The target was the biotin carboxyl carrier protein of acetyl-CoA carboxylase from a Planctomycetota bacterium. The binding site lay mainly on loops and strands in its C-terminal half, where methionine, valine and tyrosine side chains sit among polar groups.

Target sequence: MDEGGLTELHYAQGETEVRLSRQNKMPVVHSVAAPAAPVAAAAPPPDVVEDDNALYFTSPMVGTYYSKPNPESDSYVKVGDSVSGDDVICILEAMKVFNEIHAEFSGTIVEILVADGDTVEYGQNMFKYQA

Starting 65-residue minibinder: RRSGKISRAEFDRIAREIIDYFAAQGERYAAEPLELLAENAEDPDEGLEYFERNLRAFERAKRRQ

At the outset, binder helices 2 and 3 covered target P60, M61 and V62, the neighbouring A94, M95 and V97, and the loop carrying E121 and Y122. All structures and mutational effects were computed, not measured. Each mutant was compared with the baseline, the best design up to that point.

## Mutant 1

The binder bearing A30S/N54D/R60A was predicted to engage the target less tightly than the baseline did. Originally, A30 in helix 2 grazed target P60, while in helix 3 N54 lay against target V62 and R60 formed a salt bridge with target E121. The mutant could not be placed reliably. Removing a positive charge and adding a negative one near that glutamate may have contributed.

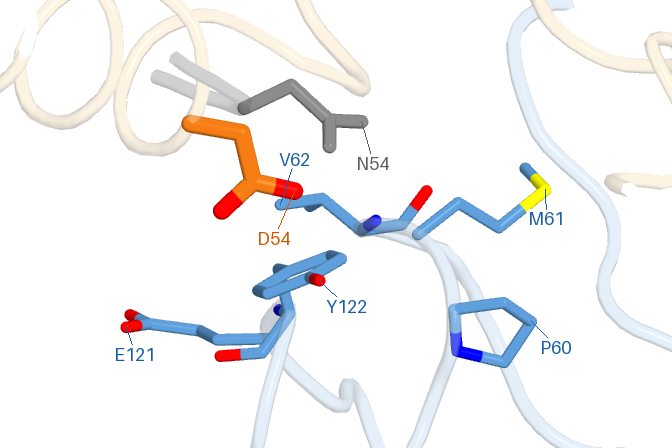
N54D laid onto the baseline pose near target P60, M61, V62, E121 and Y122, with the old side chain gray, the new one orange and target residues blue. Throughout, dashed lines are the polar contacts of just the one model drawn; only those that persist from model to model count as bonds in the text.

## Mutant 2

Due to L37Q/Y50F/F58H, the modelled interaction was undermined. Binder L37 had covered target A94, M95 and V97, Y50 had hydrogen-bonded to the backbone of target V62, and F58 had rested on target Y122. No dependable pose emerged. Losing the tyrosine hydroxyl, or making either hydrophobic contact more polar, could have been responsible.

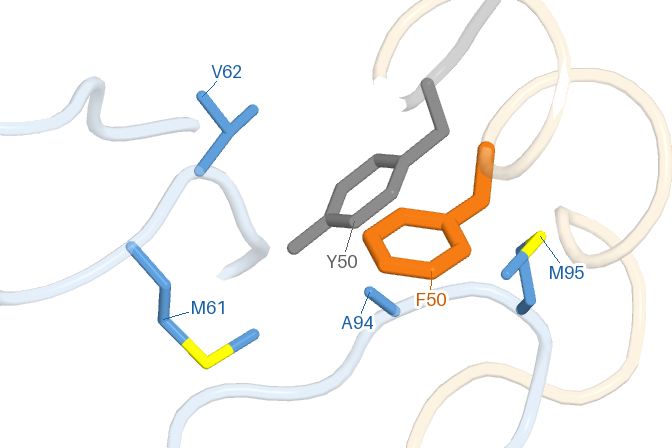
Y50F laid onto the baseline pose beside target M61, V62, A94 and M95.

## Mutant 3

In the model, P33N appeared to leave the binder better at binding the target. The asparagine in helix 2 retained proline's contact with target M61 and added a hydrogen bond to target N99, which proline's side chain cannot make and which plausibly explained the gain. Binder E27 also settled against target Y122 and L37 reached target M61, although L36 left target V97. P33N was carried forward.

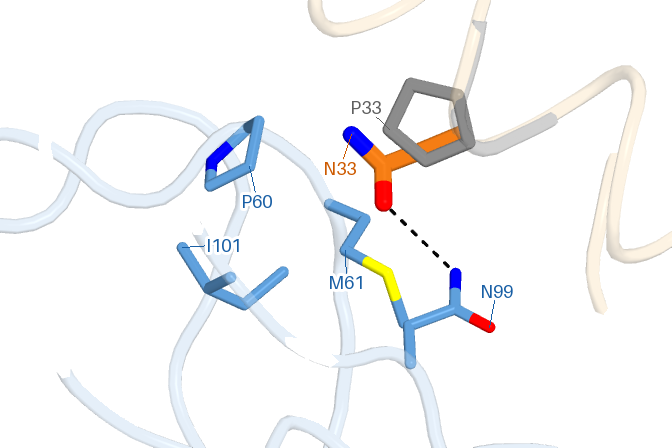
P33N near target P60, M61, N99 and I101, with the old binder laid onto the new pose.

## Mutant 4

The binder bearing L37V was predicted to hold the target more tightly than the baseline did. Leucine had touched target M61, A94, M95 and V97, whereas valine kept only M61 and V97, and binder A41 also lost target M95. However, the backbone of binder N33 now hydrogen-bonded to target N99, which binder L36 also met. The shorter side chain may have let helix 2 seat better. L37V joined the baseline.

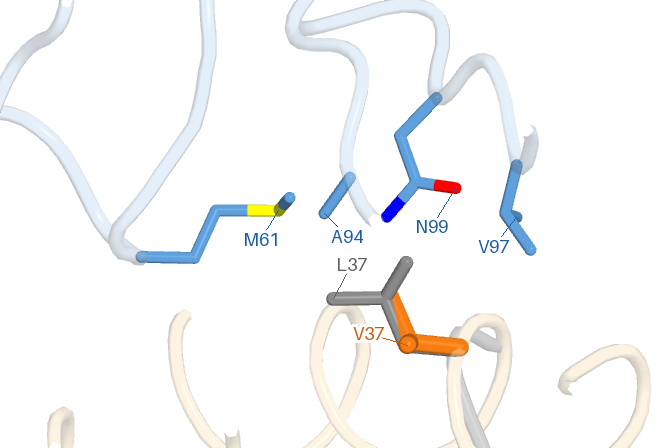
L37V among target M61, A94, V97 and N99, with the old binder laid onto the new pose.

## Mutant 5

Due to F22E/V37L/A57K, the computed interaction was severely undermined. F22 in helix 1 had contacted target Y122, and A57 in helix 3 had skimmed target E121 and Y122. The mutant, which had no reliable pose, put charges at both positions and undid the favorable valine substitution. The separate costs were unresolved.

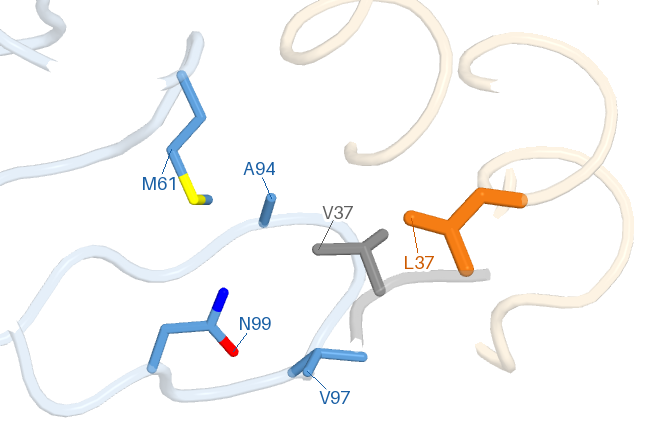
V37L laid onto the baseline pose near target M61, A94, V97 and N99.

## Mutant 6

In the model, L36R appeared to leave the binder worse at binding. The leucine in helix 2 had rested against target N99, whereas arginine only brushed target V97, F98 and N99. A new contact between binder V37 and target M95 apparently did not compensate.

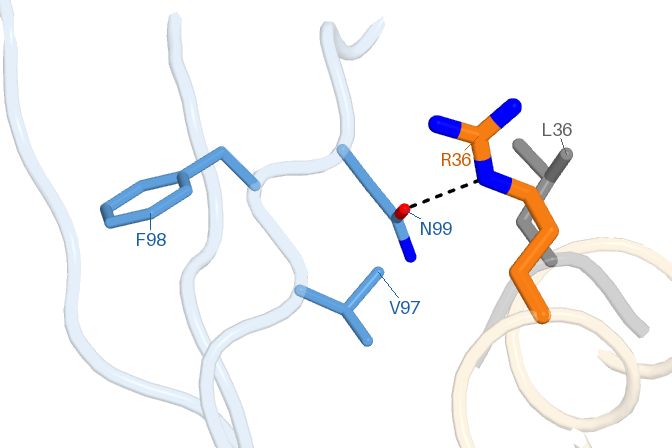
L36R beside target V97, F98 and N99.

## Mutant 7

The binder bearing E46A was predicted to engage the target about as tightly as the baseline did. In helix 3, alanine turned a marginal contact with target M95 into closer packing, without evident benefit. The baseline retained E46.

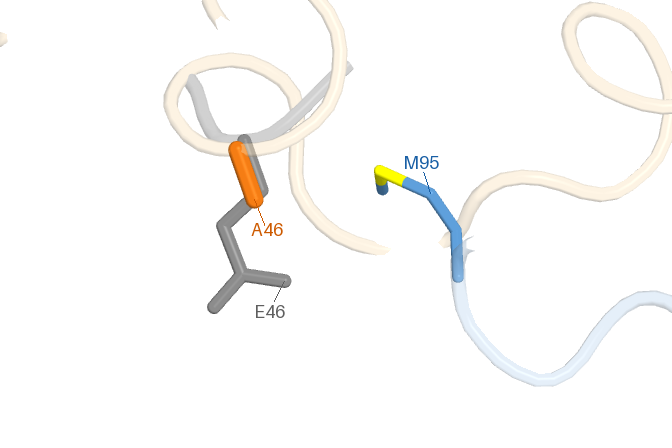
E46A next to target M95.

## Mutant 8

Due to A61L, the modelled interaction was reinforced. The alanine, late in helix 3, had made no consistent contact, but leucine reached target Y122 and G123. The longer nonpolar side chain probably buried more of that loop and extended the interface. A61L was kept.

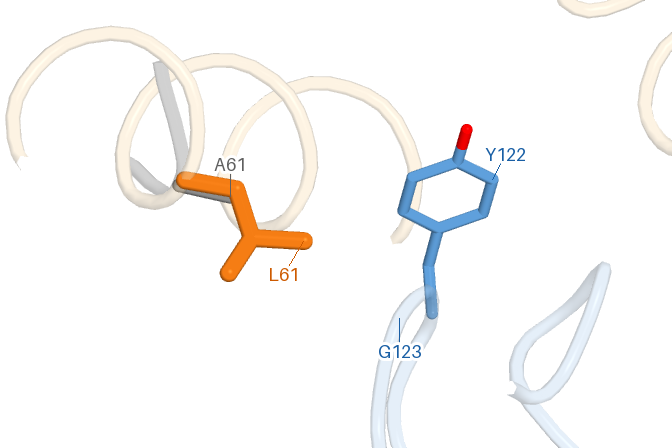
A61L beside target Y122 and G123.

## Mutant 9

In the model, R2P/L36R/R64A appeared to make the binder better at binding, and all three mutations entered the baseline. Binder positions 2 and 64, near the chain ends, had no lasting target contact before or after. R36 exchanged leucine's packing against target N99 for glancing contacts with target V97, N99 and E100. Since L36R alone had been unfavorable on an earlier baseline, the gain may have come from the other mutations, though the contacts did not show how.

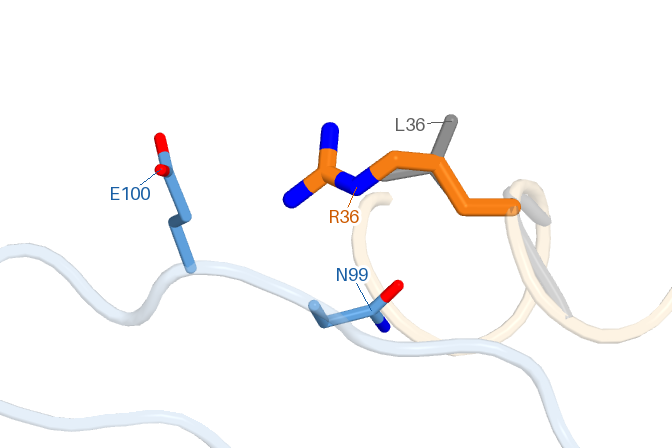
L36R near target N99 and E100, with the old binder laid onto the new pose.

## Mutant 10

The binder bearing I14V/N54V/L55I was predicted to engage the target far less tightly than the baseline did. Binder N54 had been hydrogen-bonded to the backbone of target V62; valine preserved the packing but could not supply that bond. Binder positions 14 and 55 made no steady contact, and Y29 gained one with target I101. The lost bond was the likeliest cause, although it was not isolated.

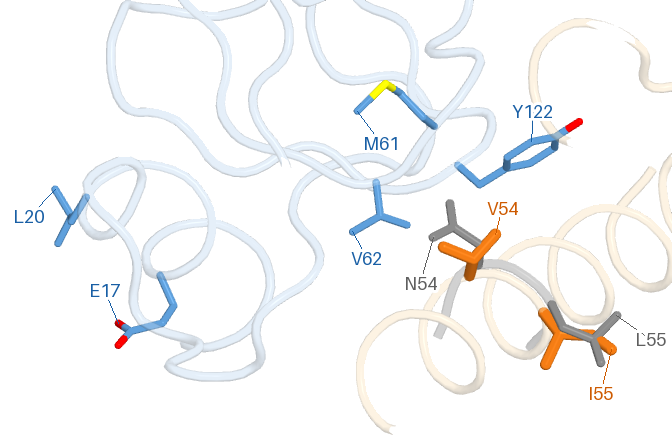
N54V and L55I with target E17, L20, M61, V62 and Y122.

## Mutant 11

Due to F22V, the predicted interaction was greatly weakened. Phenylalanine had reached from helix 1 to target Y122, but valine lost that contact and the binder shifted. The large aromatic ring probably helped enclose the tyrosine, and may also have supported the binder's own fold.

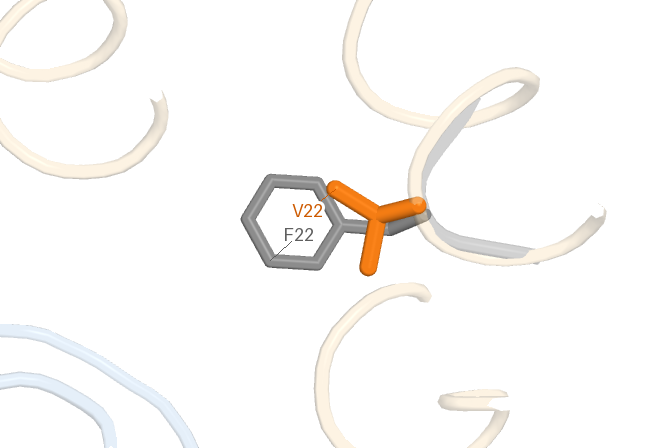
F22V with the old binder laid onto the new pose and no target residue close enough to draw.

## Mutant 12

In the model, E52I/R63L appeared to leave the binder much worse at binding. Neither helix 3 position contacted the target consistently, yet the pose moved. Binder A30 lost target P60, V37 traded target V97 for M95, and the N33 backbone lost its hydrogen bond to target N99, although R36 gained one there. The effect was presumably indirect.

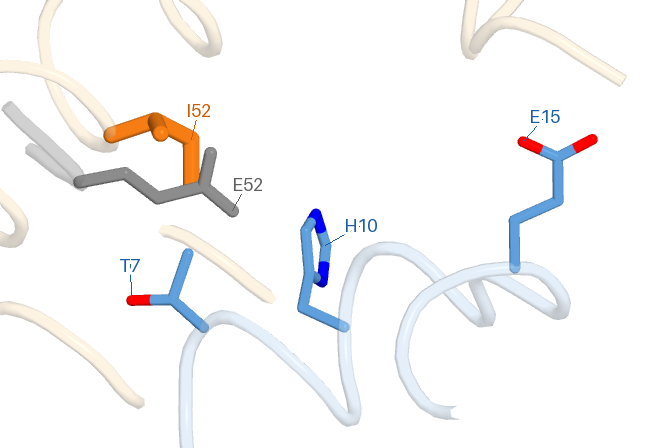
E52I with target T7, H10 and E15.

## Mutant 13

The binder bearing Q65K was predicted to hold the target less tightly than the baseline did. Its last residue gained a positive charge but had no stable target contact in either form, so the contacts left this result unexplained.

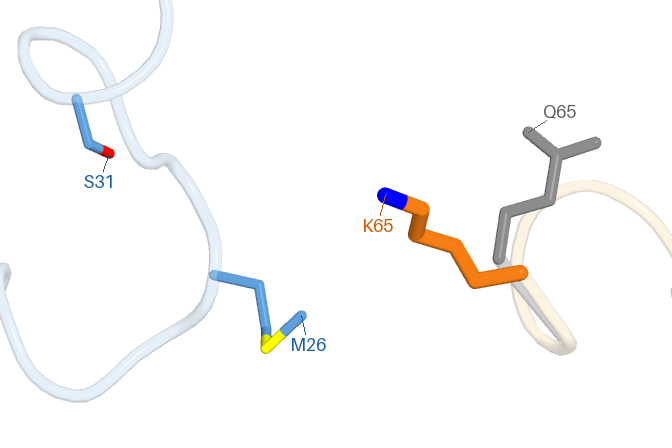
Q65K with target M26 and S31.

## Mutant 14

Due to R36L/N54Q/E59A, the computed interaction was strongly undermined. Binder L36 regained target N99, and position 59 stayed out of contact. Q54 hydrogen-bonded to the backbones of target P60 and V62, but its packing moved from V62 to target M61 and Y122, and the pose shifted. The longer amide may have displaced helix 3 despite the added bond, although the other mutations could have contributed.

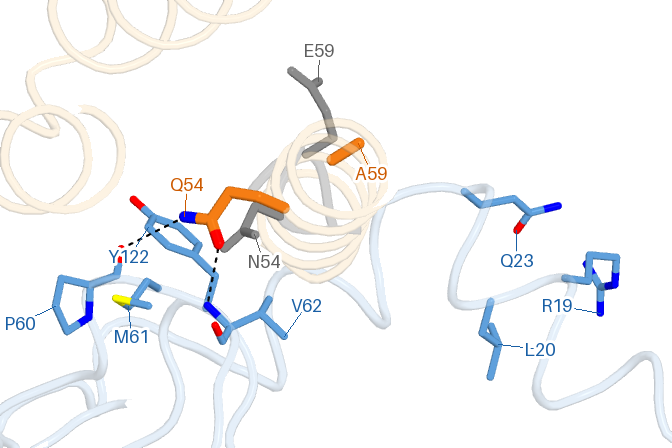
N54Q and E59A with target residues including P60, M61, V62 and Y122.

## Mutant 15

In the model, L55F/E59A appeared to leave the binder far worse at binding. Neither helix 3 residue held a target contact before or after. The binder nevertheless moved: V37 gained target M95, A30 left target P60, and the N33 backbone bond to target N99 broke. Altered packing within the binder was one possible cause.

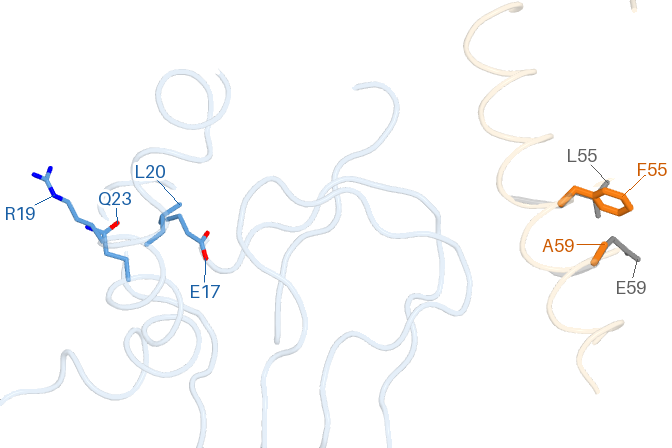
L55F and E59A with target E17, R19, L20 and Q23.

## Mutant 16

The binder bearing V37W was predicted to engage the target much less tightly than the baseline did. Valine had rested on target V97. Tryptophan spread across target M61, A94, M95, V97 and N99 and hydrogen-bonded to the A94 backbone, but the pose shifted and binder N33 lost a hydrogen bond to target N99. Together with L37V, this suggested that bulk here kept helix 2 from its preferred position.

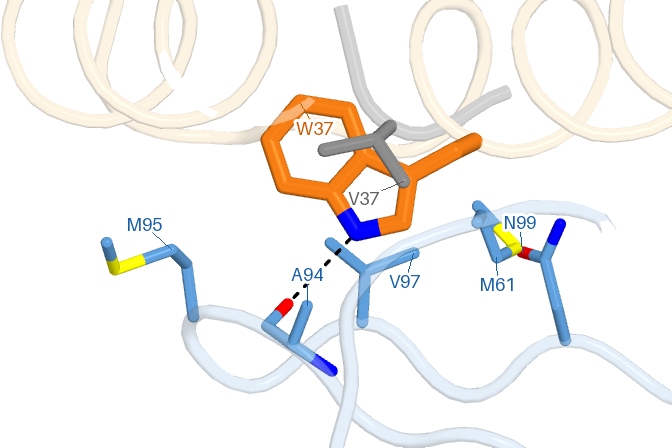
V37W among target M61, A94, M95, V97 and N99.

## Mutant 17

Due to G4H/F51L, the modelled interaction was reinforced, and both mutations were retained. Neither position 4, in the binder's opening loop, nor position 51, in helix 3, touched the target steadily. The pose adjusted and binder V37 gained target A94, suggesting an indirect benefit that could not be assigned to either mutation.

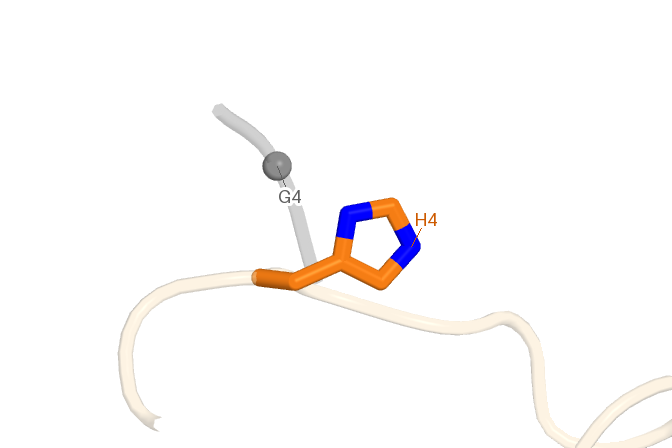
G4H with the old binder laid onto the new pose and no target residue near enough to show.

## Mutant 18

In the model, K62H appeared to make the binder worse at binding. Neither side chain at this late helix 3 position made a lasting target contact. The pose shifted and binder A57 met target Y122, which did not account for the decline.

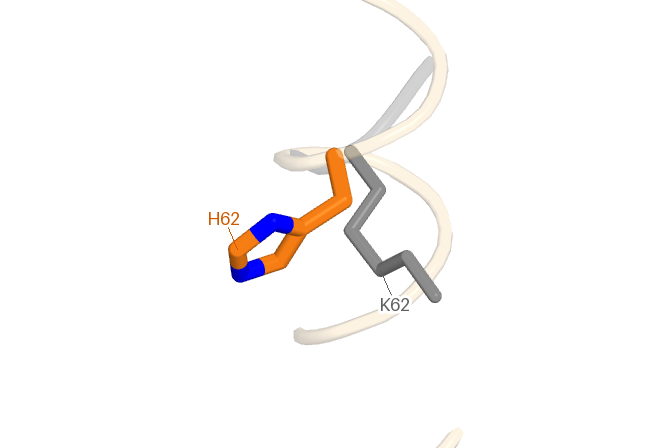
K62H with the old binder laid onto the new pose and no target residue within drawing range.

## Mutant 19

The binder bearing Y21E was predicted to engage the target about as tightly as the baseline did. The tyrosine in helix 1 had lain against target Y11; glutamate gave up that contact and the pose moved. The aromatic pairing therefore seemed dispensable, though the baseline kept Y21.

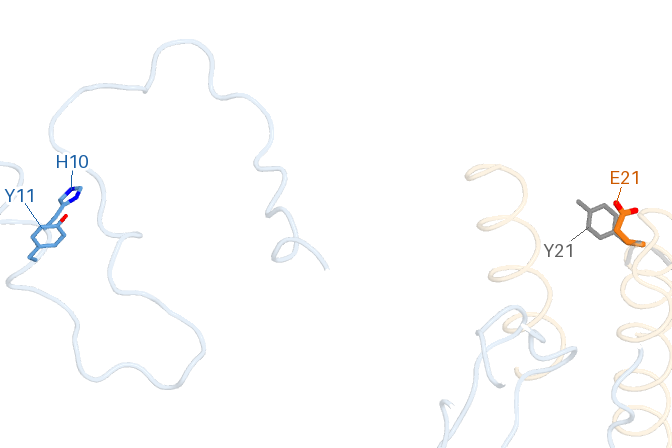
Y21E beside target H10 and Y11.

## Final design and target preferences

The best design was mutant 17, which carried R2P/G4H/P33N/L36R/L37V/F51L/A61L/R64A and was predicted to bind far better than the starting design, with a confidently modelled interface.

Final sequence: RPSHKISRAEFDRIAREIIDYFAAQGERYAAENLERVAENAEDPDEGLEYLERNLRAFERLKRAQ

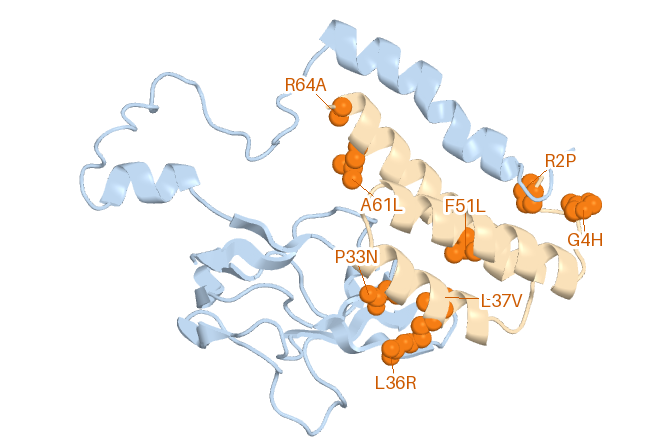
The whole final complex, with the target pale blue, the binder pale orange and side chains that differ from the start shown as orange spheres.

On binder helix 2, the predictions favored asparagine at 33, hydrogen-bonded to target N99, and a compact valine at 37 against target M61, A94 and V97. On helix 3, they favored keeping Y50 and N54, whose polar groups bonded to the backbone of target V62, although neither was mutated alone. Target Y122 was best served by large nonpolar neighbours, namely binder F22, L61 and probably F58. Binder E27 and Y29 added hydrogen bonds to target Y122 and the H102 backbone, respectively, but were never varied.

The predictions disfavored bulk at binder position 37, a small side chain at 22, and every combination that replaced N54. Extra contacts did not ensure a gain, particularly when the bonds from binder N33 to target N99 were disturbed. Helix 3 positions outside the interface also called for caution, since mutations there often accompanied a shifted pose and weaker predicted binding.